# Nanobody Edits Against a DUF6883 Domain Protein

A phenylalanine in a loop is the most distinctive feature of this site: an exposed nonpolar ring on a surface otherwise rich in lysine and arginine. The target is a DUF6883 domain-containing protein from Microcystis, and the binder is a nanobody. Every structure here is a model, and whether an edit strengthens, weakens or preserves binding is likewise computed, not measured.

Target sequence: MPYLNPNATIAPAKLTRYLLVLQPKDDKSGFLAQAGYNLDNWQVLEQDLRRILLNEATLNKQTKFGDIYEIKGLLQGVNGINLRVSTYWIIDSLTKETRFVTLLPD

Starting nanobody: QVQLVESGGGLVQAGGSLRLSCAASGFNIELNDMYWYRQAPGKEREWVAAISEIKGSTEYADSVKGRFTISRDNAKNTVYLQMNSLKPEDTAVYYCYVFDGGHYWGQGTQVTVSA

The predicted pose of the binder on its target:
Amino acid sequence: MPYLNPNATIAPAKLTRYLLVLQPKDDKSGFLAQAGYNLDNWQVLEQDLRRILLNEATLNKQTKFGDIYEIKGLLQGVNGINLRVSTYWIIDSLTKETRFVTLLPD
Amino acid sequence: QVQLVESGGGLVQAGGSLRLSCAASGFNIELNDMYWYRQAPGKEREWVAAISEIKGSTEYADSVKGRFTISRDNAKNTVYLQMNSLKPEDTAVYYCYVFDGGHYWGQGTQVTVSA
């Protein structure tokens, strides 16, 4: 399947307690802050991640529990700086729900 | 760096109990689905149990339902597998697993159940 469900779940806690919060290792908040994302505008990040679902997905791994897909794209940000990202999504093999897993700088 | 370290395996008689631990570092276990898998000699690795991100809903393979319980302690960043009523067919290496931009497995912990 070249495209994932555009209504995939993006849990708010993934943004507000993980991506946009300083972490001791593998911190993503500093990278995202380059484009002006922070806890005060986390919903803009949610919308920008949802736009990435419009890009073609590449199967990363099939597991008995679910299929993990990668979608590369640009986060256009709130300050005019674009960030290249690889985003990861899972399709649960039982429920068929698609949900956001994480992102990395591309 | 994401790391998973399992512990708590050992030799136990049938009908006994063990509690496995998976200590995680480099990510927040509450914000990730966490999984236990196992692999018996000569067999493919099989899923055992999962605990969902955030809500902590649990799911189990049919072969362990009612006997095994997955849980977590978010403050210690640790996932547990309580194994009760153990059977010889539960003998395997048990692995903790997470996906966080990559596929991360622990080194495994051996569980041996004697008749």

Both chains are numbered sequentially from their first residue, so the nanobody numbers do not follow an antibody scheme. The phenylalanine is the target's Phe65. In the starting model, the nanobody's Tyr35 and Ala50 pack against it. Around them, binder Glu30, Asp33 and Glu53 form salt bridges with target Arg17, Arg99 and Lys14. Binder Leu31 lies against Ala13, Arg17 and Tyr18, while Phe99, in the third binding loop (CDR3), reaches Ile68 and Tyr88.

Each round makes one edit to the parent sequence, the best design so far.

## Round 1: phenylalanine in place of Asn32

This edit is in CDR1, the first binding loop. On this prediction, phenylalanine in place of Asn32 would make binding stronger, and the edit is carried forward. Asn32 has only a slight contact with target Lys14, whereas Phe32 packs against target Tyr18. A nonpolar ring probably suits that aromatic neighbor better than a short polar chain does. There are costs elsewhere: binder Gln1 loses its backbone hydrogen bond to Asp26, and binder Asp100 loses its hydrogen bond to Thr102 and now sits near Asp26, a like charge.

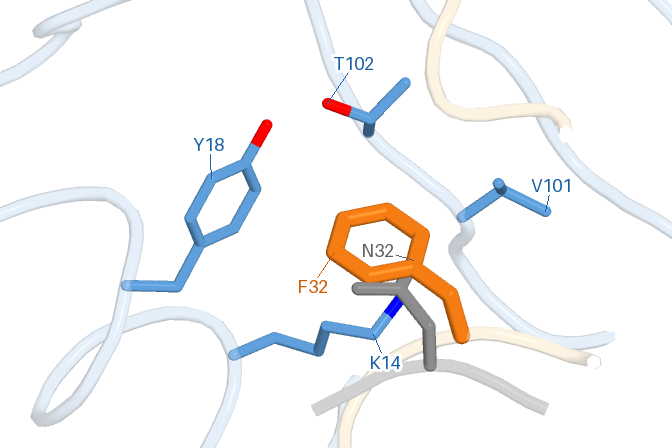
Phenylalanine in place of Asn32, with the old side chain in gray, the new one in orange and target residues Lys14, Tyr18, Val101 and Thr102 in blue. Here and below, any dashes link polar atoms that lie close in one sampled model; some don't hold up in repeat predictions, and the text doesn't count them.

## Round 2: asparagine in place of Asp33

Position 33 is also in CDR1. As far as binding the target goes, asparagine in place of Asp33 is predicted to be strongly detrimental, and the parent sequence stands. Asp33 packs on target Phe65 and forms a salt bridge with Arg99. Asparagine is almost the same size but carries no charge, so the likely problem is the lost salt bridge. The model gives no dependable position for the new side chain.

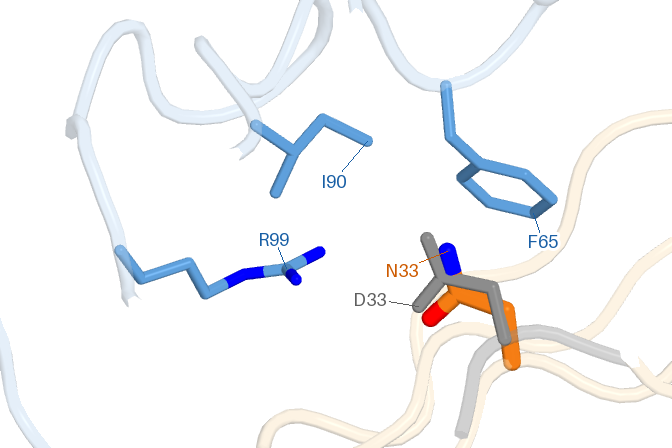
Asparagine in place of Asp33, shown with target residues Phe65, Ile90 and Arg99.

## Round 3: tyrosine in place of Glu30

Tyrosine in place of Glu30, at the start of the same loop, likely disfavors complex formation, and by a wide margin. The parent sequence is unchanged. Glu30 pairs with target Arg17 through a salt bridge. Tyrosine brings a ring but no negative charge, which plausibly leaves that arginine without its partner. Where the tyrosine would settle is unclear.

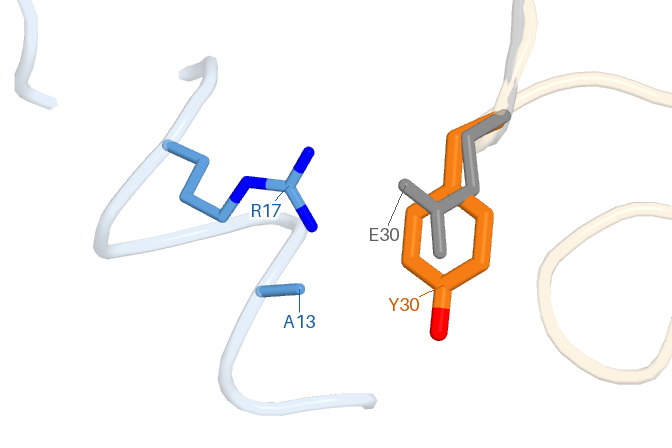
Tyrosine in place of Glu30, laid onto the earlier design's pose, with target residues Ala13 and Arg17.

## Round 4: leucine in place of Gly101

This edit moves to CDR3. On this prediction, leucine in place of Gly101 would make binding much weaker, so glycine stays. Gly101 has only light contact with target Tyr88, Thr102 and Leu104. Leucine adds a bulky side chain where there was none, and the likeliest reading is that this tight spot does not accommodate it, though no reliable pose shows the clash directly.

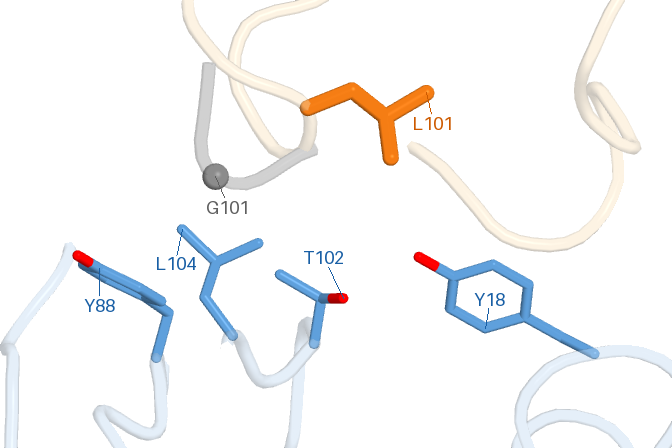
Leucine in place of Gly101, laid onto the earlier design's pose, with target residues Tyr18, Tyr88, Thr102 and Leu104.

## Round 5: aspartate in place of Ser52

Ser52 is in CDR2, the second binding loop, and packs on target Phe65. As far as binding the target goes, aspartate in place of Ser52 is predicted to be severely detrimental, and it is dropped. The edit adds a negative charge to a small polar position. The contact with Phe65 does not by itself explain so large a loss, and the model offers no trustworthy placement for the aspartate.

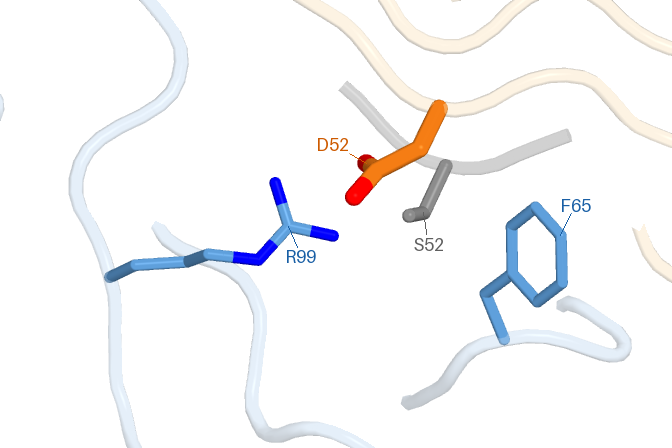
Aspartate in place of Ser52, shown with target residues Phe65 and Arg99.

## Round 6: threonine in place of Asp33

Threonine in place of Asp33 likely disfavors complex formation, again by a wide margin, and the parent sequence keeps its aspartate. The contacts at stake are the packing on target Phe65 and the salt bridge with Arg99. Threonine, like asparagine, is uncharged and cannot form that salt bridge, which fits the result for both.

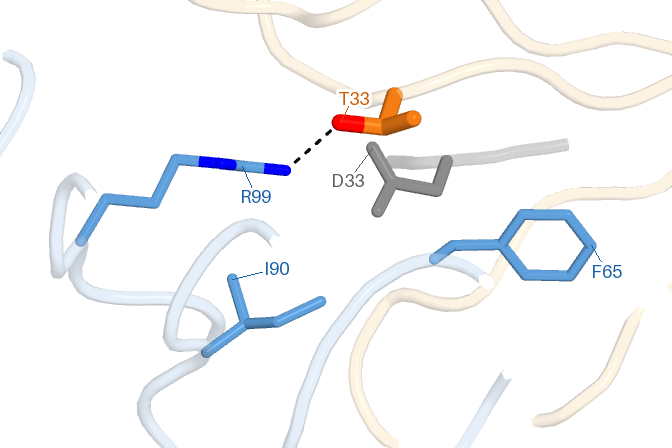
Threonine in place of Asp33, shown with target residues Phe65, Ile90 and Arg99.

## Round 7: alanine in place of Leu31

On this prediction, alanine in place of Leu31 would make binding weaker, though the drop is smaller than in the rounds just before. Leucine stays. In CDR1, Leu31 packs on target Ala13, Lys14, Arg17 and Tyr18, and its backbone hydrogen-bonds to Lys14. Alanine is much smaller, so the loss of nonpolar contact is a reasonable explanation. Whether the backbone bond survives cannot be told.

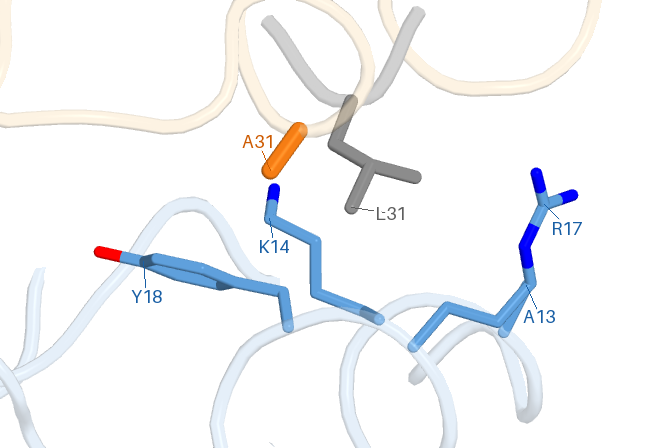
Alanine in place of Leu31, shown with target residues Ala13, Lys14, Arg17 and Tyr18.

## Round 8: aspartate in place of Phe32

As far as binding the target goes, aspartate in place of Phe32 is predicted to be strongly detrimental, and the parent sequence holds. Phe32 packs on target Tyr18. Aspartate replaces that nonpolar ring with a short charged chain, probably a poor match for the aromatic surface. Its own contacts are not resolved.

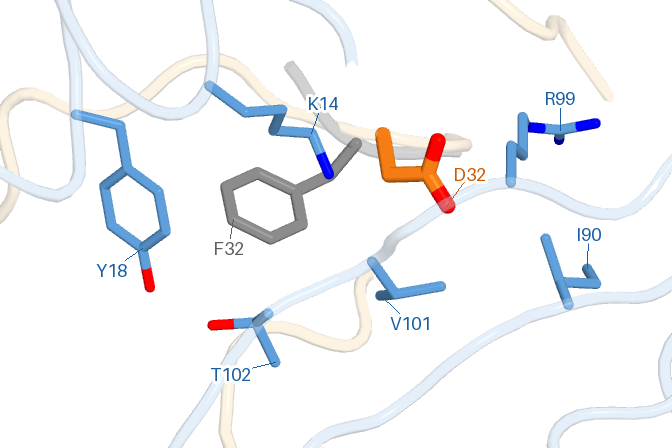
Aspartate in place of Phe32, laid onto the earlier design's pose, with target residues Lys14, Tyr18, Ile90, Arg99, Val101 and Thr102.

## Round 9: leucine in place of Asp100

Leucine in place of Asp100, in CDR3, likely leaves complex formation unaffected. With no gain to justify it, the edit is not carried forward. Asp100 sits near target Asp26, a like charge, while Leu100 makes only faint contact with Thr102 and Leu104. Elsewhere, the side chain of binder Asn28 gains a hydrogen bond to the backbone of Arg17 and Phe32 gains packing on Lys14, but Leu31 loses its packing on Tyr18. These small changes may simply cancel.

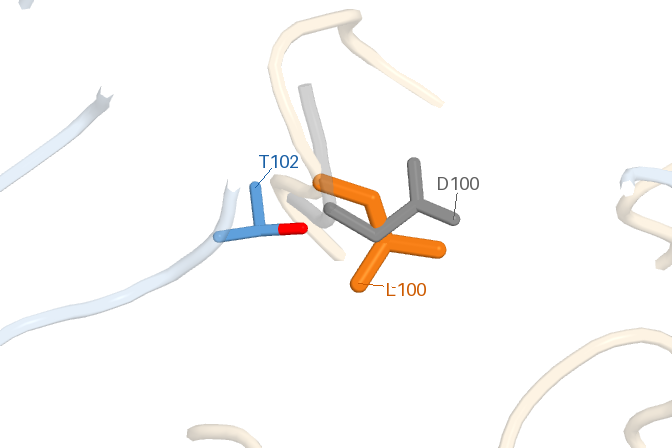
Leucine in place of Asp100, shown with target residue Thr102.

## Round 10: histidine in place of Phe32

On this prediction, histidine in place of Phe32 would make binding much weaker, and phenylalanine remains. The contact at risk is the packing on target Tyr18. Histidine is aromatic too, but smaller and more polar, which suggests that a ring alone is not enough here. The model does not place it with confidence.

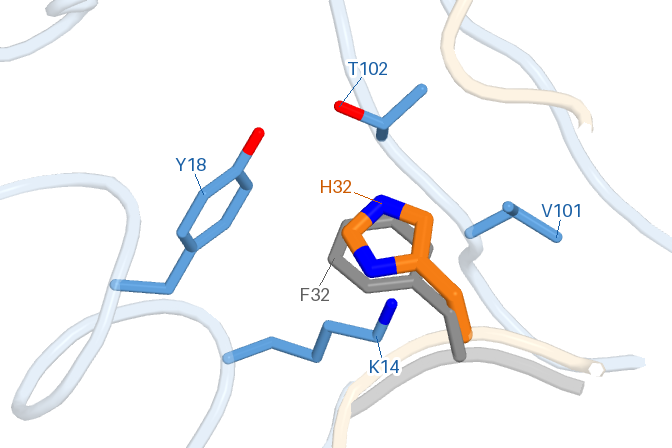
Histidine in place of Phe32, shown with target residues Lys14, Tyr18, Val101 and Thr102.

## Round 11: tyrosine in place of Phe32

As far as binding the target goes, tyrosine in place of Phe32 is predicted to be heavily detrimental, so the parent sequence is kept. Tyrosine preserves the ring that packs on target Tyr18 and adds only a hydroxyl. That polar group is the likely source of trouble, although no clear pose shows what it meets.

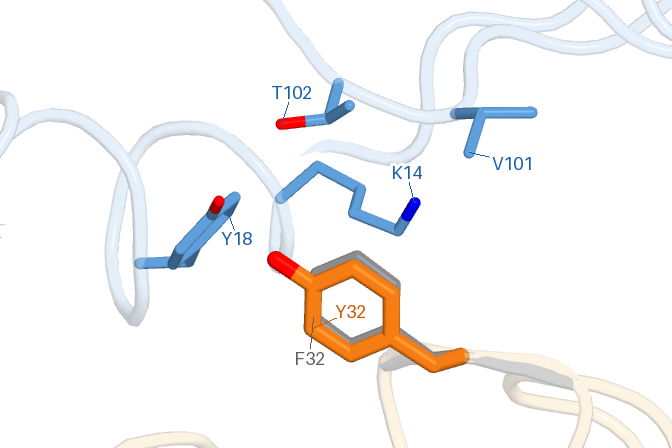
Tyrosine in place of Phe32, laid onto the earlier design's pose, with target residues Lys14, Tyr18, Val101 and Thr102.

## Round 12: phenylalanine in place of Tyr35

Phenylalanine in place of Tyr35, at the end of CDR1, likely disfavors complex formation, to a plain but not extreme degree. Tyrosine stays. Tyr35 hydrogen-bonds to target Thr63 and packs on Thr63 and Phe65. Phenylalanine keeps the ring but lacks the hydroxyl, so it cannot replace that hydrogen bond. Whether this accounts for the whole drop is open.

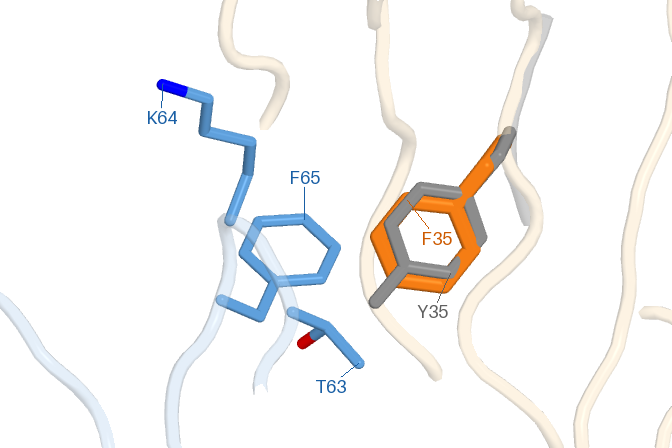
Phenylalanine in place of Tyr35, shown with target residues Thr63, Lys64 and Phe65.

## Round 13: serine in place of Tyr35

On this prediction, serine in place of Tyr35 would make binding stronger, and the edit joins the parent sequence. The contacts do not explain why. Ser35 only grazes target Phe65, and the hydrogen bond to Thr63 is gone. Leu31 also loses its packing on Lys14, and Ser52 its packing on Phe65. The result does suggest that the bond to Thr63 is dispensable, so its loss cannot be the full story for phenylalanine.

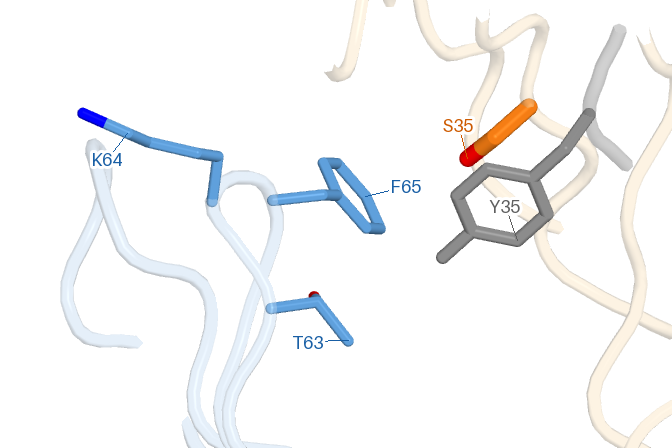
Serine in place of Tyr35, shown with target residues Thr63, Lys64 and Phe65.

## Round 14: asparagine in place of Asp33, with Ser35 present

As far as binding the target goes, asparagine in place of Asp33 is predicted to be strongly detrimental in this background as well, and aspartate stays. Asp33 still packs on target Phe65 and pairs with Arg99. The need for a negative charge opposite that arginine therefore seems not to depend on Tyr35.

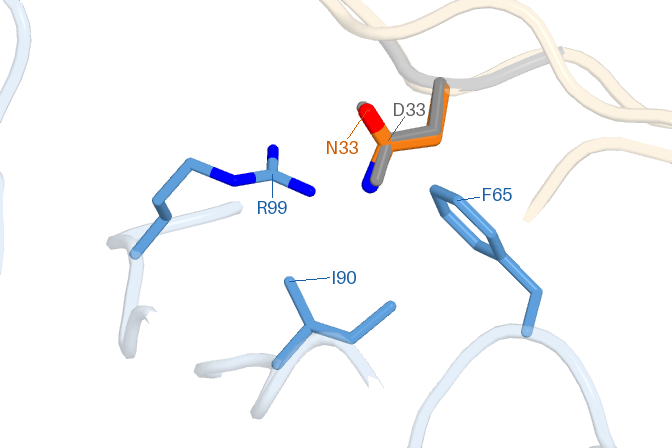
Asparagine in place of Asp33, laid onto the earlier design's pose, with target residues Phe65, Ile90 and Arg99.

## Round 15: tyrosine in place of Phe32, with Ser35 present

Tyrosine in place of Phe32 likely disfavors complex formation, once more by a large margin, and the parent sequence is unchanged. Phe32 now packs on target Val101 as well as Tyr18. With a nonpolar valine among its neighbors, an added hydroxyl is plausibly unwelcome.

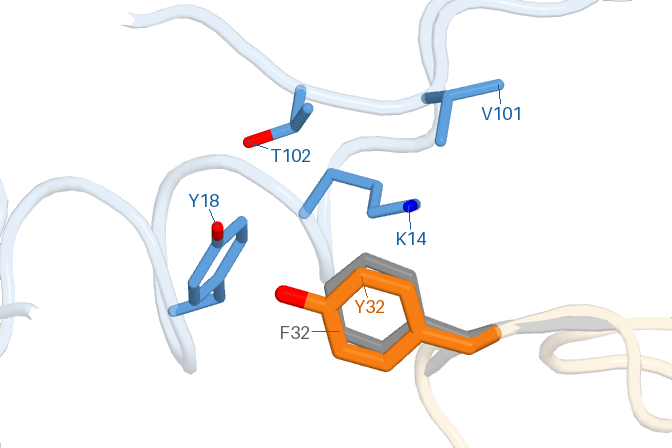
Tyrosine in place of Phe32, laid onto the earlier design's pose, with target residues Lys14, Tyr18, Val101 and Thr102.

## Round 16: leucine in place of Phe32

On this prediction, leucine in place of Phe32 would make binding much weaker, and phenylalanine stays. Leucine is nonpolar, but it has no flat ring to offer target Tyr18 and Val101. Greasiness alone, it seems, does not satisfy this position. The leucine's own placement is uncertain.

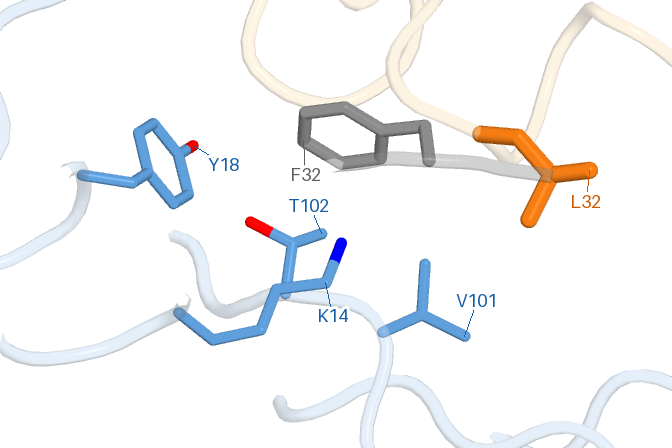
Leucine in place of Phe32, shown with target residues Lys14, Tyr18, Val101 and Thr102.

## Round 17: arginine in place of Ser52

As far as binding the target goes, arginine in place of Ser52 is predicted to be highly beneficial, and it enters the parent sequence. Ser52 has no steady contact with the target in this background. Arg52 packs on target Phe65 and forms a salt bridge with Asp92, which probably outweighs its closeness to Arg99, a like charge. Nearby Asp92 may also help explain why aspartate fares so badly here.

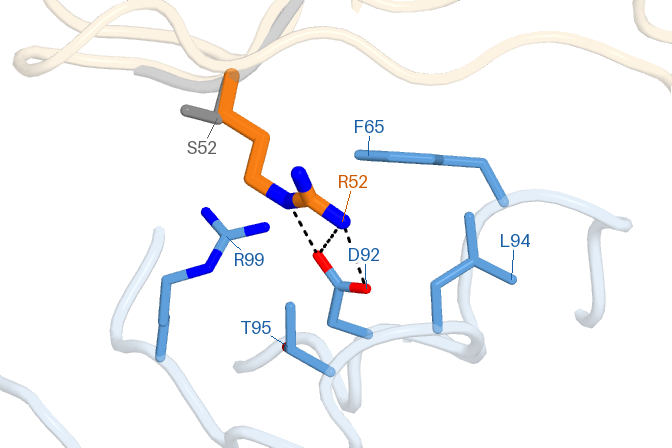
Arginine in place of Ser52, shown with target residues Phe65, Asp92, Leu94, Thr95 and Arg99.

## The best design

The best design combines Phe32, Ser35 and Arg52, and is predicted to bind far better than the starting nanobody.

Final nanobody: QVQLVESGGGLVQAGGSLRLSCAASGFNIELFDMSWYRQAPGKEREWVAAIREIKGSTEYADSVKGRFTISRDNAKNTVYLQMNSLKPEDTAVYYCYVFDGGHYWGQGTQVTVSA

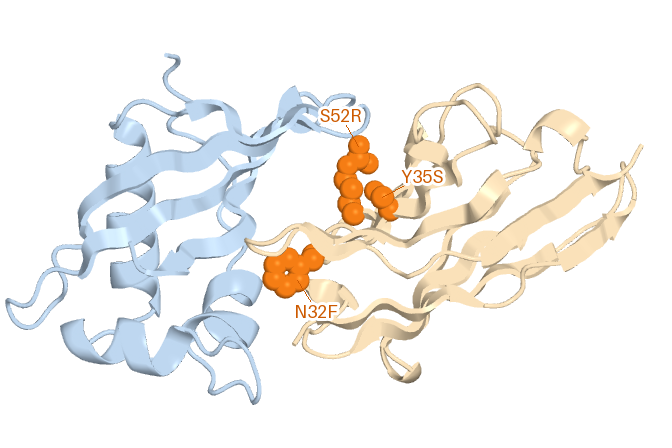
The whole final complex, with the target in pale blue, the binder in pale orange and the side chains that differ from the start as orange spheres.

## What this target wants from a binder

The predictions favor negative charge where the target is positive. Position 33 needs aspartate facing Arg99, since both uncharged replacements fail. Glutamate at position 30 suits Arg17, though tyrosine is the only alternative tried. Glu53, which pairs with Lys14 and Arg99 in the final model, is untested.

Position 32 favors a side chain that is both aromatic and nonpolar, against Tyr18 and Val101. Phenylalanine fits; tyrosine, histidine, leucine and aspartate do not. Next to it, position 31 favors leucine's bulk over alanine.

Around Phe65, position 52 favors a long, positively charged chain that can cover the ring and reach Asp92, and a negative charge there is best avoided. Position 35 favors serine over tyrosine, and tyrosine over phenylalanine, for reasons the contacts leave unclear.

In CDR3, glycine at position 101 is best left alone, at least where leucine is the alternative. Position 100 tolerates aspartate or leucine about equally. Phe99, against Ile68, Tyr88 and Val101, and His103, against Asn60 and Lys61, also contribute contacts, but no edit tests how much they matter.